Q: What stands out at this site on the target, an aminoacyl-tRNA hydrolase from Actinomycetes?

A: An arginine on a strand, offering a long flank to lean against and a charged tip for polar partners. All structures and binding effects here come from computational prediction, with none measured.

Q: The target sequence is: MSDLVVNDRLVIPAAELAERFSRSSGPGGQGVNTTESRVELSFDLLRSPSVPDSLRQRMLERLDRRLVNGVVTVAASDSRTQLANREAARNRLAALLRDAAAPPPPRRRPTKPSRGAKERRLAAKKHRSEIKKGRRGQIE

The starting binder, a 67-residue miniprotein, is: PEMVRVGIYPVPAEDLARLRRLVRELRARGASYEERQRAVERAYPEAEAAPFILQHIDRLEEEAAAQ

The predicted pose of the binder on its target:
């Protein structure tokens, strides 16, 4: 297993990656296919010494729900072979980390909502208020 | 107690030796990767480290077999 290149400034050493193998969840269970083709690939973002502290903080915030005890895990099982799924899992992890590490968008203000969009939002808000009023005191 | 670094994790040497013996026995029986992984997870309390520990041990056993 080789190092994982995330972007120009971040390469995860192979020693910081762990692969786990399991049977795919498809048909062909007992006695038909004993190949463990499903791949999970894990990286401990919280504790990695290879991630600069400032970058780590951004990545932790962006990946919040993807982390279990600071570890991000991706899985691949769509291919028939373990080799193909290992490559897919690596690509998924690299893309996920790359997106999480990306610098903030350029300082560009969004185009202000048009008058019509603002009016549609106000109308939707008014509609929701009427729904809440009708449901008052009857929620169980 | 002596600590061994497995990936980024400090693992007590006694635990690593015990887990290595467990994995060696499972490999000798032809246990699948999934079976060995579950065995290590059950035998080591820090679940986040278990995949790294198994990967480390399997590498050592493959290297020893290649001698």
């Amino acid at each position: 297993m080789s190092d994982l290149v995330v972007n120009d400034r971040l390469v995860i050493p192979a020693a910081e990656l762990a692969e786990r193998f399991s049977r795919s969840s498809g048909p062909g269970g007992q006695g038909v296919n004993t190949t463990e083709s499903r791949v999970e690939l894990s990286f401990d973002l919280l504790r990695s010494p290879s991630v600069p502290d400032s970058l780590r903080q951004r990545m932790l915030e962006r990946l919040d729900r993807r982390l279990v005890n600071g570890v991000v895990t991706v899985a691949a099982s769509d291919s028939r072979t373990q080799l193909a799924n290992r490559e897919a899992a690596r690509n998924r992890l690299a893309a996920l980390l790359r997106d999480a590490a990306a610098p903030p968008p350029p300082r560009r203000r969004p185009t202000k909502p048009s008058r019509g969009a603002k009016e549609r939002r106000l109308a939707a808000k008014k509609h929701r208020s009427e729904i809440k009023k009708g449901r008052r005191g009857q929620i169980e | 107690p002596e600590m061994v670094r497995v990936g980024i994790y400090p693992v007590p040497a006694e635990d690593l030796a015990r887990l290595r013996r467990l994995v060696r026995e499972l490999r000798a029986r032809g246990a699948s990767y999934e079976e060995r992984q579950r065995a290590v997870e059950r035998a080591y309390p820090e679940a986040e480290a278990a995949p790294f520990i198994l990967q480390h041990i399997d590498r050592l056993e493959e290297e020893a077999a290649a001698q």

How do they meet?

A: That arginine, target R20, touches binder Y33, Q37 and P51. Binder F52 and Q55 lie near target L17 and A18, while binder I8 and Y9 sit by target D44.

Q: If I8V+E34D goes into the binder, is the complex more or less stable?

A: More stable, by prediction, so this becomes the current lead. In the binder's loop, V8 keeps isoleucine's contacts with target E16, D44 and R47 but loses P49. On the second helix, D34 still touches target S22 and adds a backbone hydrogen bond with target E36. Target R47 also gains a contact with binder Y9 and a salt bridge with binder E46. Neither change can be credited separately.

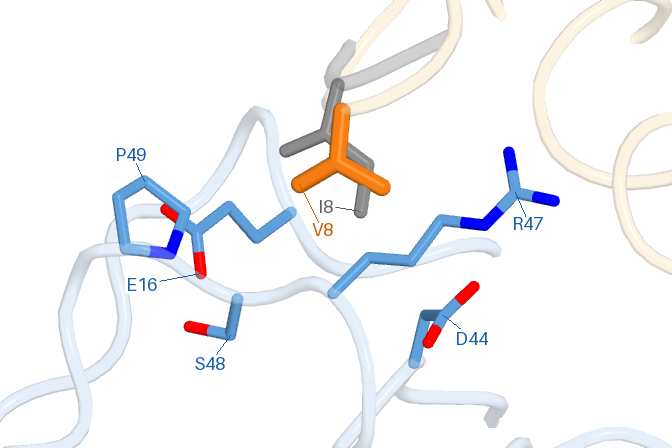
I8V beside target E16, D44, R47, S48 and P49, with the old side chain gray, the new one orange and target residues blue. Dashes in these pictures mark polar contacts in a single prediction; the discussion ignores those that don't recur across predictions.

Q: What does V8N+Y33I do to binding?

A: It is predicted to impair binding severely, leaving no reliable placement on the target. Asparagine puts a polar amide where valine rests against target E16, D44 and R47. Isoleucine lacks the hydroxyl that lets Y33 hydrogen-bond to the backbone of target E19. Either could be responsible.

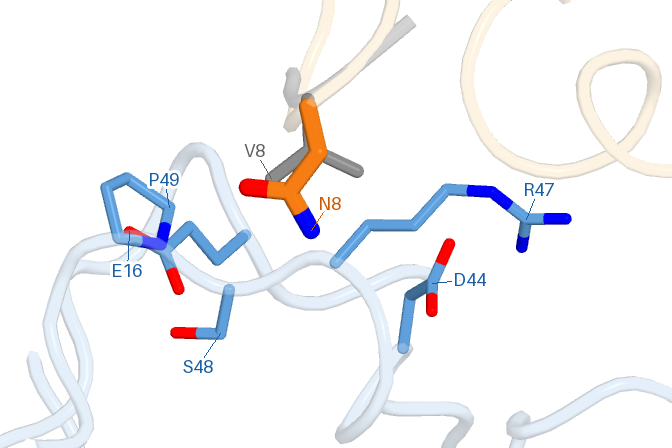
V8N beside target E16, D44, R47, S48 and P49.

Q: Does the Q37L variant bind more tightly than the current lead?

A: No, it is predicted to bind far less tightly. Q37, on the second helix, lies against target R20 and hydrogen-bonds to it, whereas leucine holds no lasting contact. Bonds from binder residues 32 to 34 to target E36 also disappear. The arginine seems to need a polar partner here.

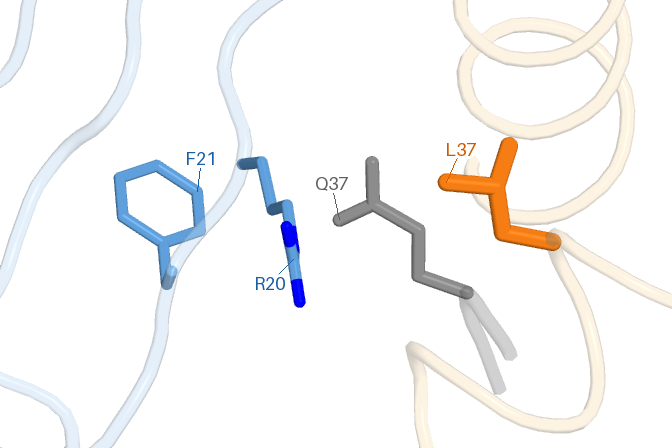
Q37L beside target R20 and F21.

Q: What do you predict for target engagement with S32G+Q55E?

A: Probably much weaker engagement, with no dependable docking. Glycine removes the loop hydroxyl that bonds to target E36. Q55, on the third helix, bonds to the backbone of target L17 and E19, and glutamate cannot donate a hydrogen bond as an amide can. That may matter, but the pairing leaves it unproven.

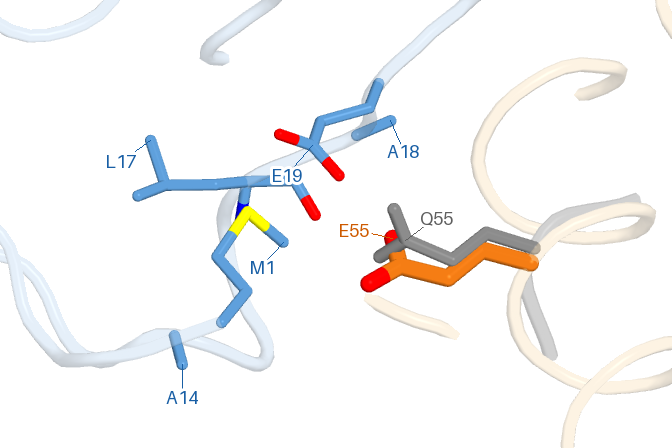
Q55E overlaid on the earlier pose, beside target M1, A14, L17, A18 and E19.

Q: Does the Y33S variant retain less affinity than the current lead?

A: No, it holds far more predicted affinity and becomes the current lead. Tyrosine lies across target R20 and F21 and bonds to the E19 backbone. Serine instead hydrogen-bonds to R20 and to the F21 backbone. Binder contacts with target E36 go, as does the salt bridge from binder E41 to R20, but binder D34 now pairs with that arginine. The small hydroxyl side chain plausibly lets the helix settle better around it.

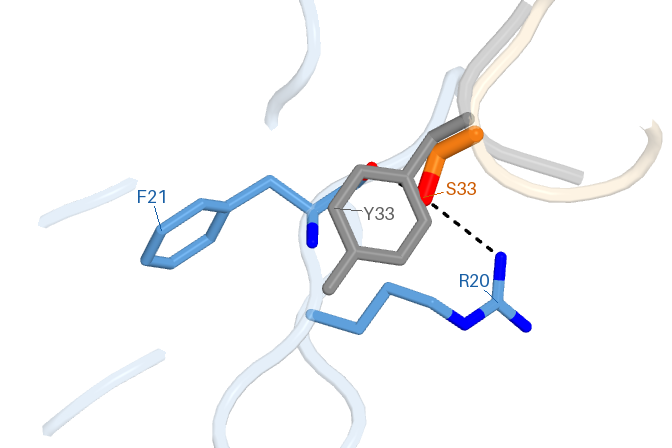
Y33S beside target R20 and F21, with the old binder overlaid on the new pose.

Q: Would D34K+F52Y make the complex more or less stable?

A: Much less stable in the prediction, which finds no convincing arrangement. Lysine puts a positive charge where D34 pairs with target R20. Tyrosine adds a hydroxyl to F52, the third-helix ring seated against target L17, A18, S42, F43 and V71. This round cannot separate repulsion from crowding.

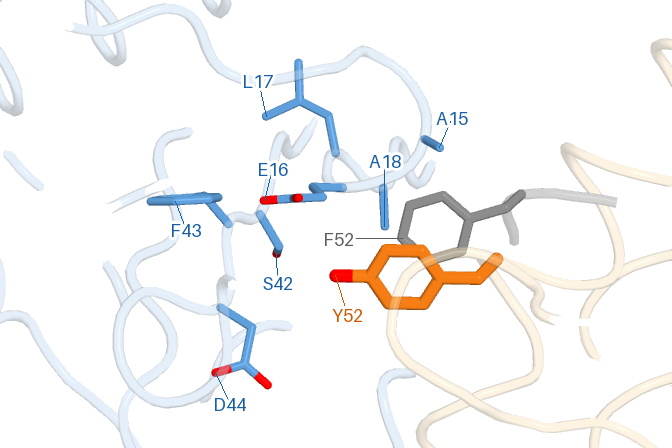
F52Y beside target A15, E16, L17, A18, S42, F43 and D44.

Q: How does E48T affect binding?

A: It is expected to impair binding. E48, on the third helix, forms a salt bridge with target R47 and rests against N69 and V71. Short, neutral threonine only grazes target D44, N69 and V71. Farther away, binder S33 and D34 lose their hold on target R20, despite picking up other contacts. Glutamate's reach and charge both appear useful.

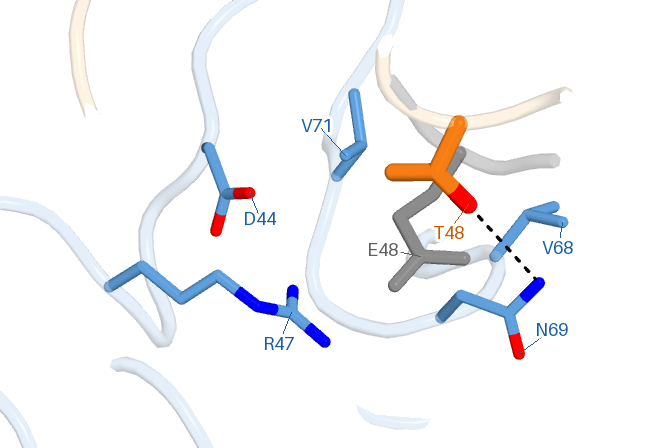
E48T beside target D44, R47, V68, N69 and V71.

Q: Does V8I+F52S bind more tightly than the current lead?

A: No, far less tightly by prediction, without a credible bound position. Isoleucine already fits at position 8 in the starting binder, so suspicion falls on serine, which is too small to cover the target surface under F52.

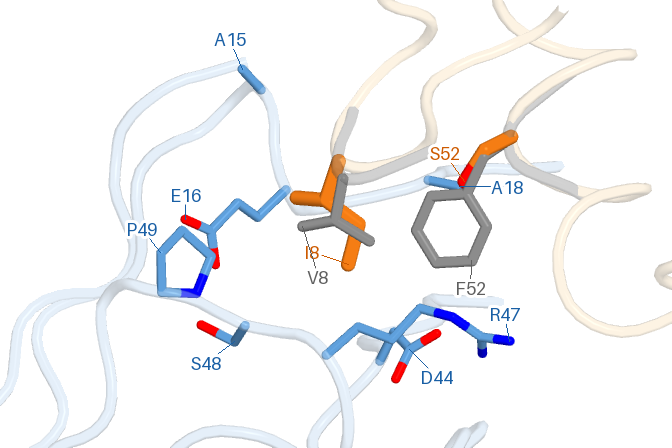
V8I+F52S overlaid on the earlier pose, beside target A15, E16, A18, D44, R47, S48 and P49.

Q: What should G7I mean for engagement?

A: Probably much weaker engagement, as the modelled binder finds no settled position. G7 only brushes target A15, so lost contacts do not explain this. A branched side chain may crowd the target, or the loop may need glycine's backbone freedom.

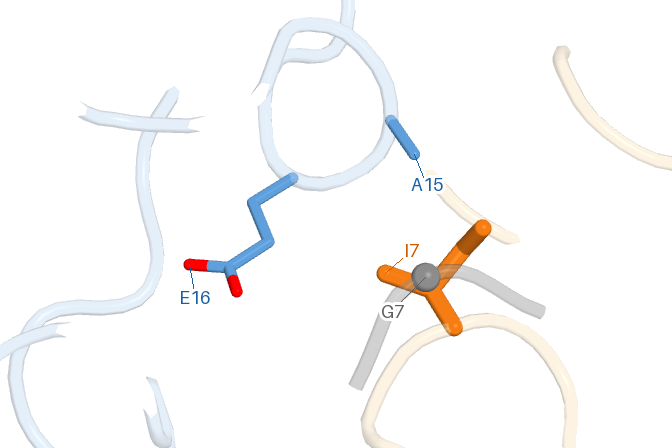
G7I beside target A15 and E16.

Q: Does F52Y alone retain less affinity than the current lead?

A: Yes, far less is predicted, and the docking becomes uncertain. One added hydroxyl is enough, even with binder D34 intact. The site formed by target L17, A18, S42, F43 and V71 apparently lacks either room or a bonding partner for it.

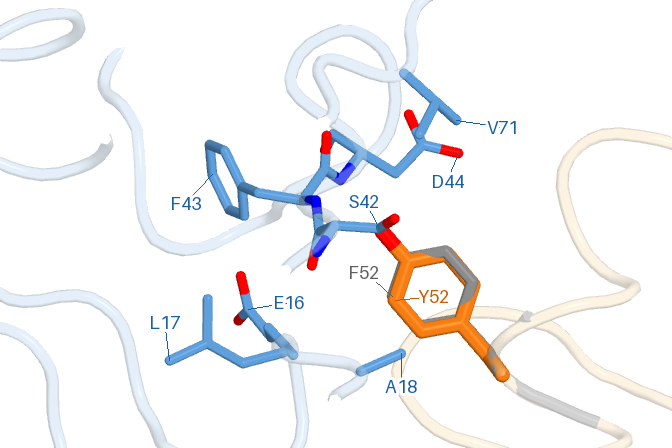
F52Y overlaid on the earlier pose, beside target E16, L17, A18, S42, F43, D44 and V71.

Q: With F52V+R59K, is the complex more or less stable?

A: Its computed stability is far lower, with no trustworthy arrangement. Binder R59 only skims target M1, and lysine keeps its charge. The likelier cause is valine, which is hydrophobic but much shorter than the ring it replaces.

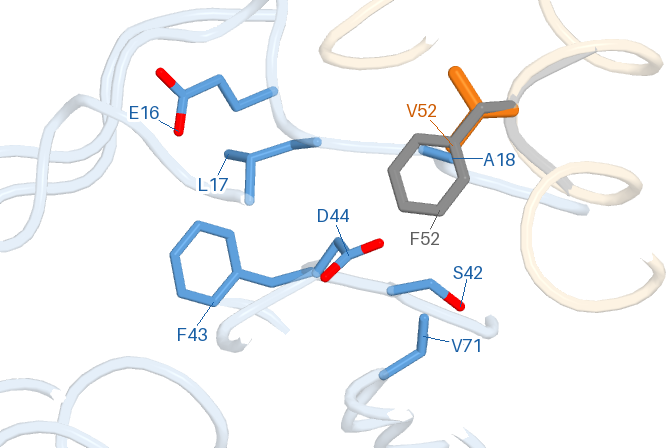
F52V overlaid on the earlier pose, beside target E16, L17, A18, S42, F43, D44 and V71.

Q: What does V8A+Q55F do to binding?

A: It greatly impairs predicted binding. Alanine keeps only target R47, losing E16 and D44. F55 lies against target M1, A18 and E19 but cannot make glutamine's backbone hydrogen bonds. Binder S33 and E46 also lose their bonds to target R20 and R47. The new nonpolar contacts do not seem to compensate, though each change's share is unknown.

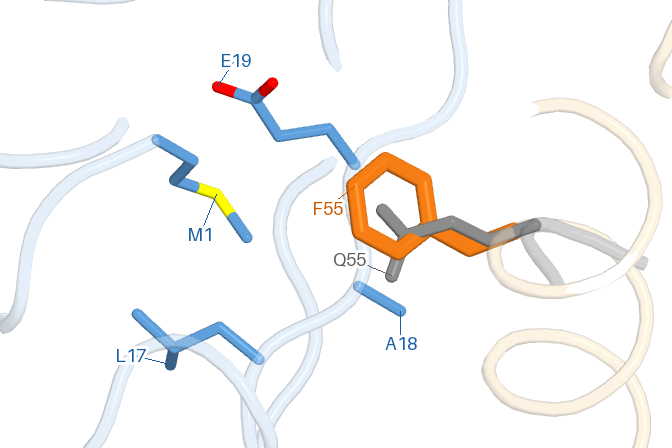
Q55F beside target M1, L17, A18 and E19.

Q: Does Y9E bind more tightly than the current lead?

A: No, it is modelled as far less tight, with no clear binding mode. Y9, on the binder's second strand, hydrogen-bonds to target D44 and rests against D44 and R47. Glutamate removes the ring and brings a negative charge toward the aspartate, probably repelling it.

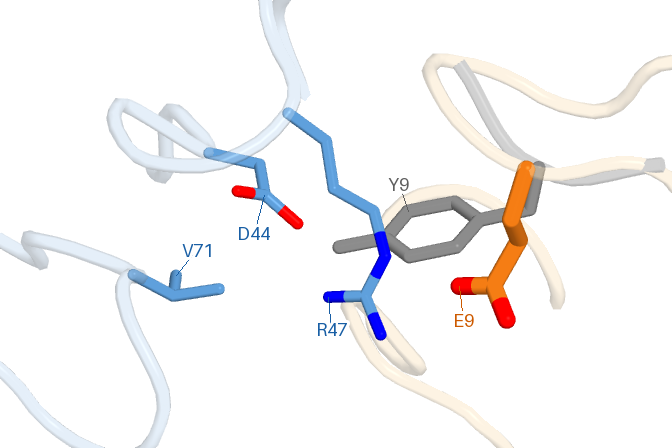
Y9E overlaid on the earlier pose, beside target D44, R47 and V71.

Q: What is your forecast for engagement with Y9Q+F52L?

A: Probably much weaker engagement, and no placement is convincing. Glutamine can still hydrogen-bond and leucine is still hydrophobic, but neither offers a flat ring to the target around D44 and F43. Shape may matter at either position or both.

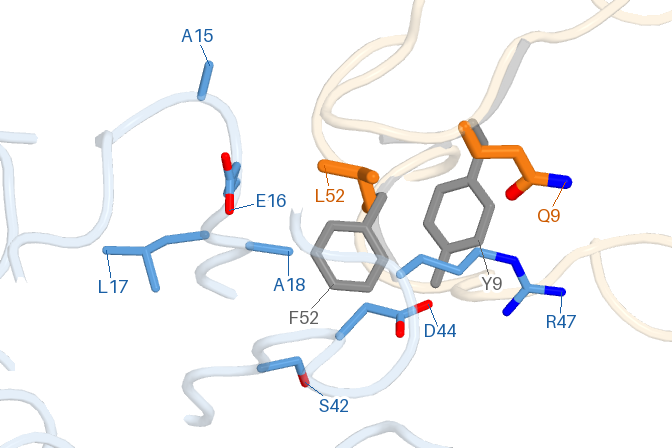
Y9Q+F52L overlaid on the earlier pose, beside target A15, E16, L17, A18, S42, D44 and R47.

Q: Does E48K+F52R retain less affinity than the current lead?

A: Yes, it is expected to retain far less, with no well-defined complex. Lysine reverses the charge that pairs with target R47, and arginine brings a charge into the largely nonpolar seat of F52. Either might suffice.

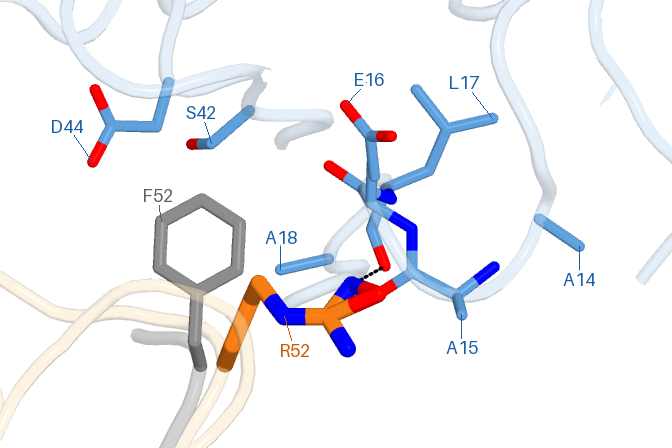
F52R beside target A14, A15, E16, L17, A18, S42 and D44.

Q: If F52E goes in, is the complex more or less stable?

A: Far less stable by prediction, again without reliable docking. A carboxylate replaces the ring against target L17, A18, F43 and V71. Shielding that charge from water is probably costly, especially with target E16 and D44 nearby.

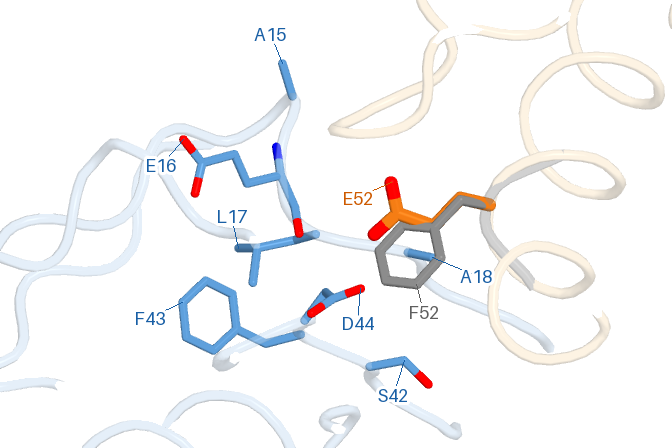
F52E overlaid on the earlier pose, beside target A15, E16, L17, A18, S42, F43 and D44.

Q: Which design is best overall?

A: The one carrying I8V+E34D+Y33S, which has a confidently modelled interface and is predicted to bind far better than the start. Its sequence is: PEMVRVGVYPVPAEDLARLRRLVRELRARGASSDERQRAVERAYPEAEAAPFILQHIDRLEEEAAAQ

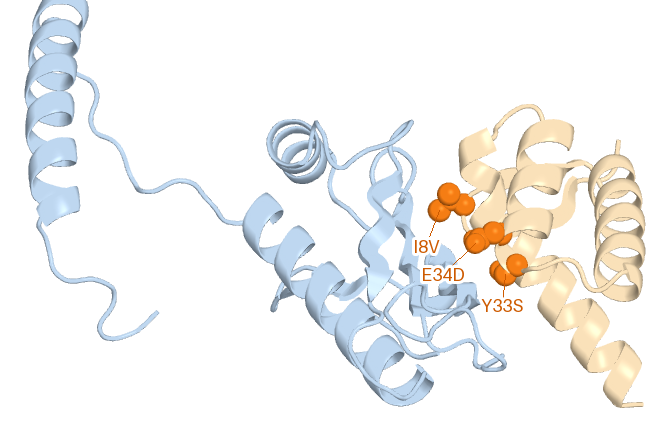
The whole final complex, with the target pale blue, the binder pale orange and side chains that differ from the start as orange spheres.

Q: What does this target want from a binder?

A: The predictions favor polar partners around target R20: a small hydroxyl at binder position 33, an amide at 37 and, less certainly, an acid at 34. Near target D44 and R47, they favor tyrosine at 9 and glutamate at 48, with E46 adding a salt bridge. Position 52 wants phenylalanine, since every variant replacing it fares far worse, although only tyrosine and glutamate are tried alone.

Paired changes suggest keeping a branched hydrophobic residue at 8 and glutamine at 55, where it bonds to the target's backbone. The predictions argue against bulk in place of G7, an acid facing target D44, a hydroxyl or charge in the seat of F52, and trading the interface's hydrogen bonds for nonpolar surface.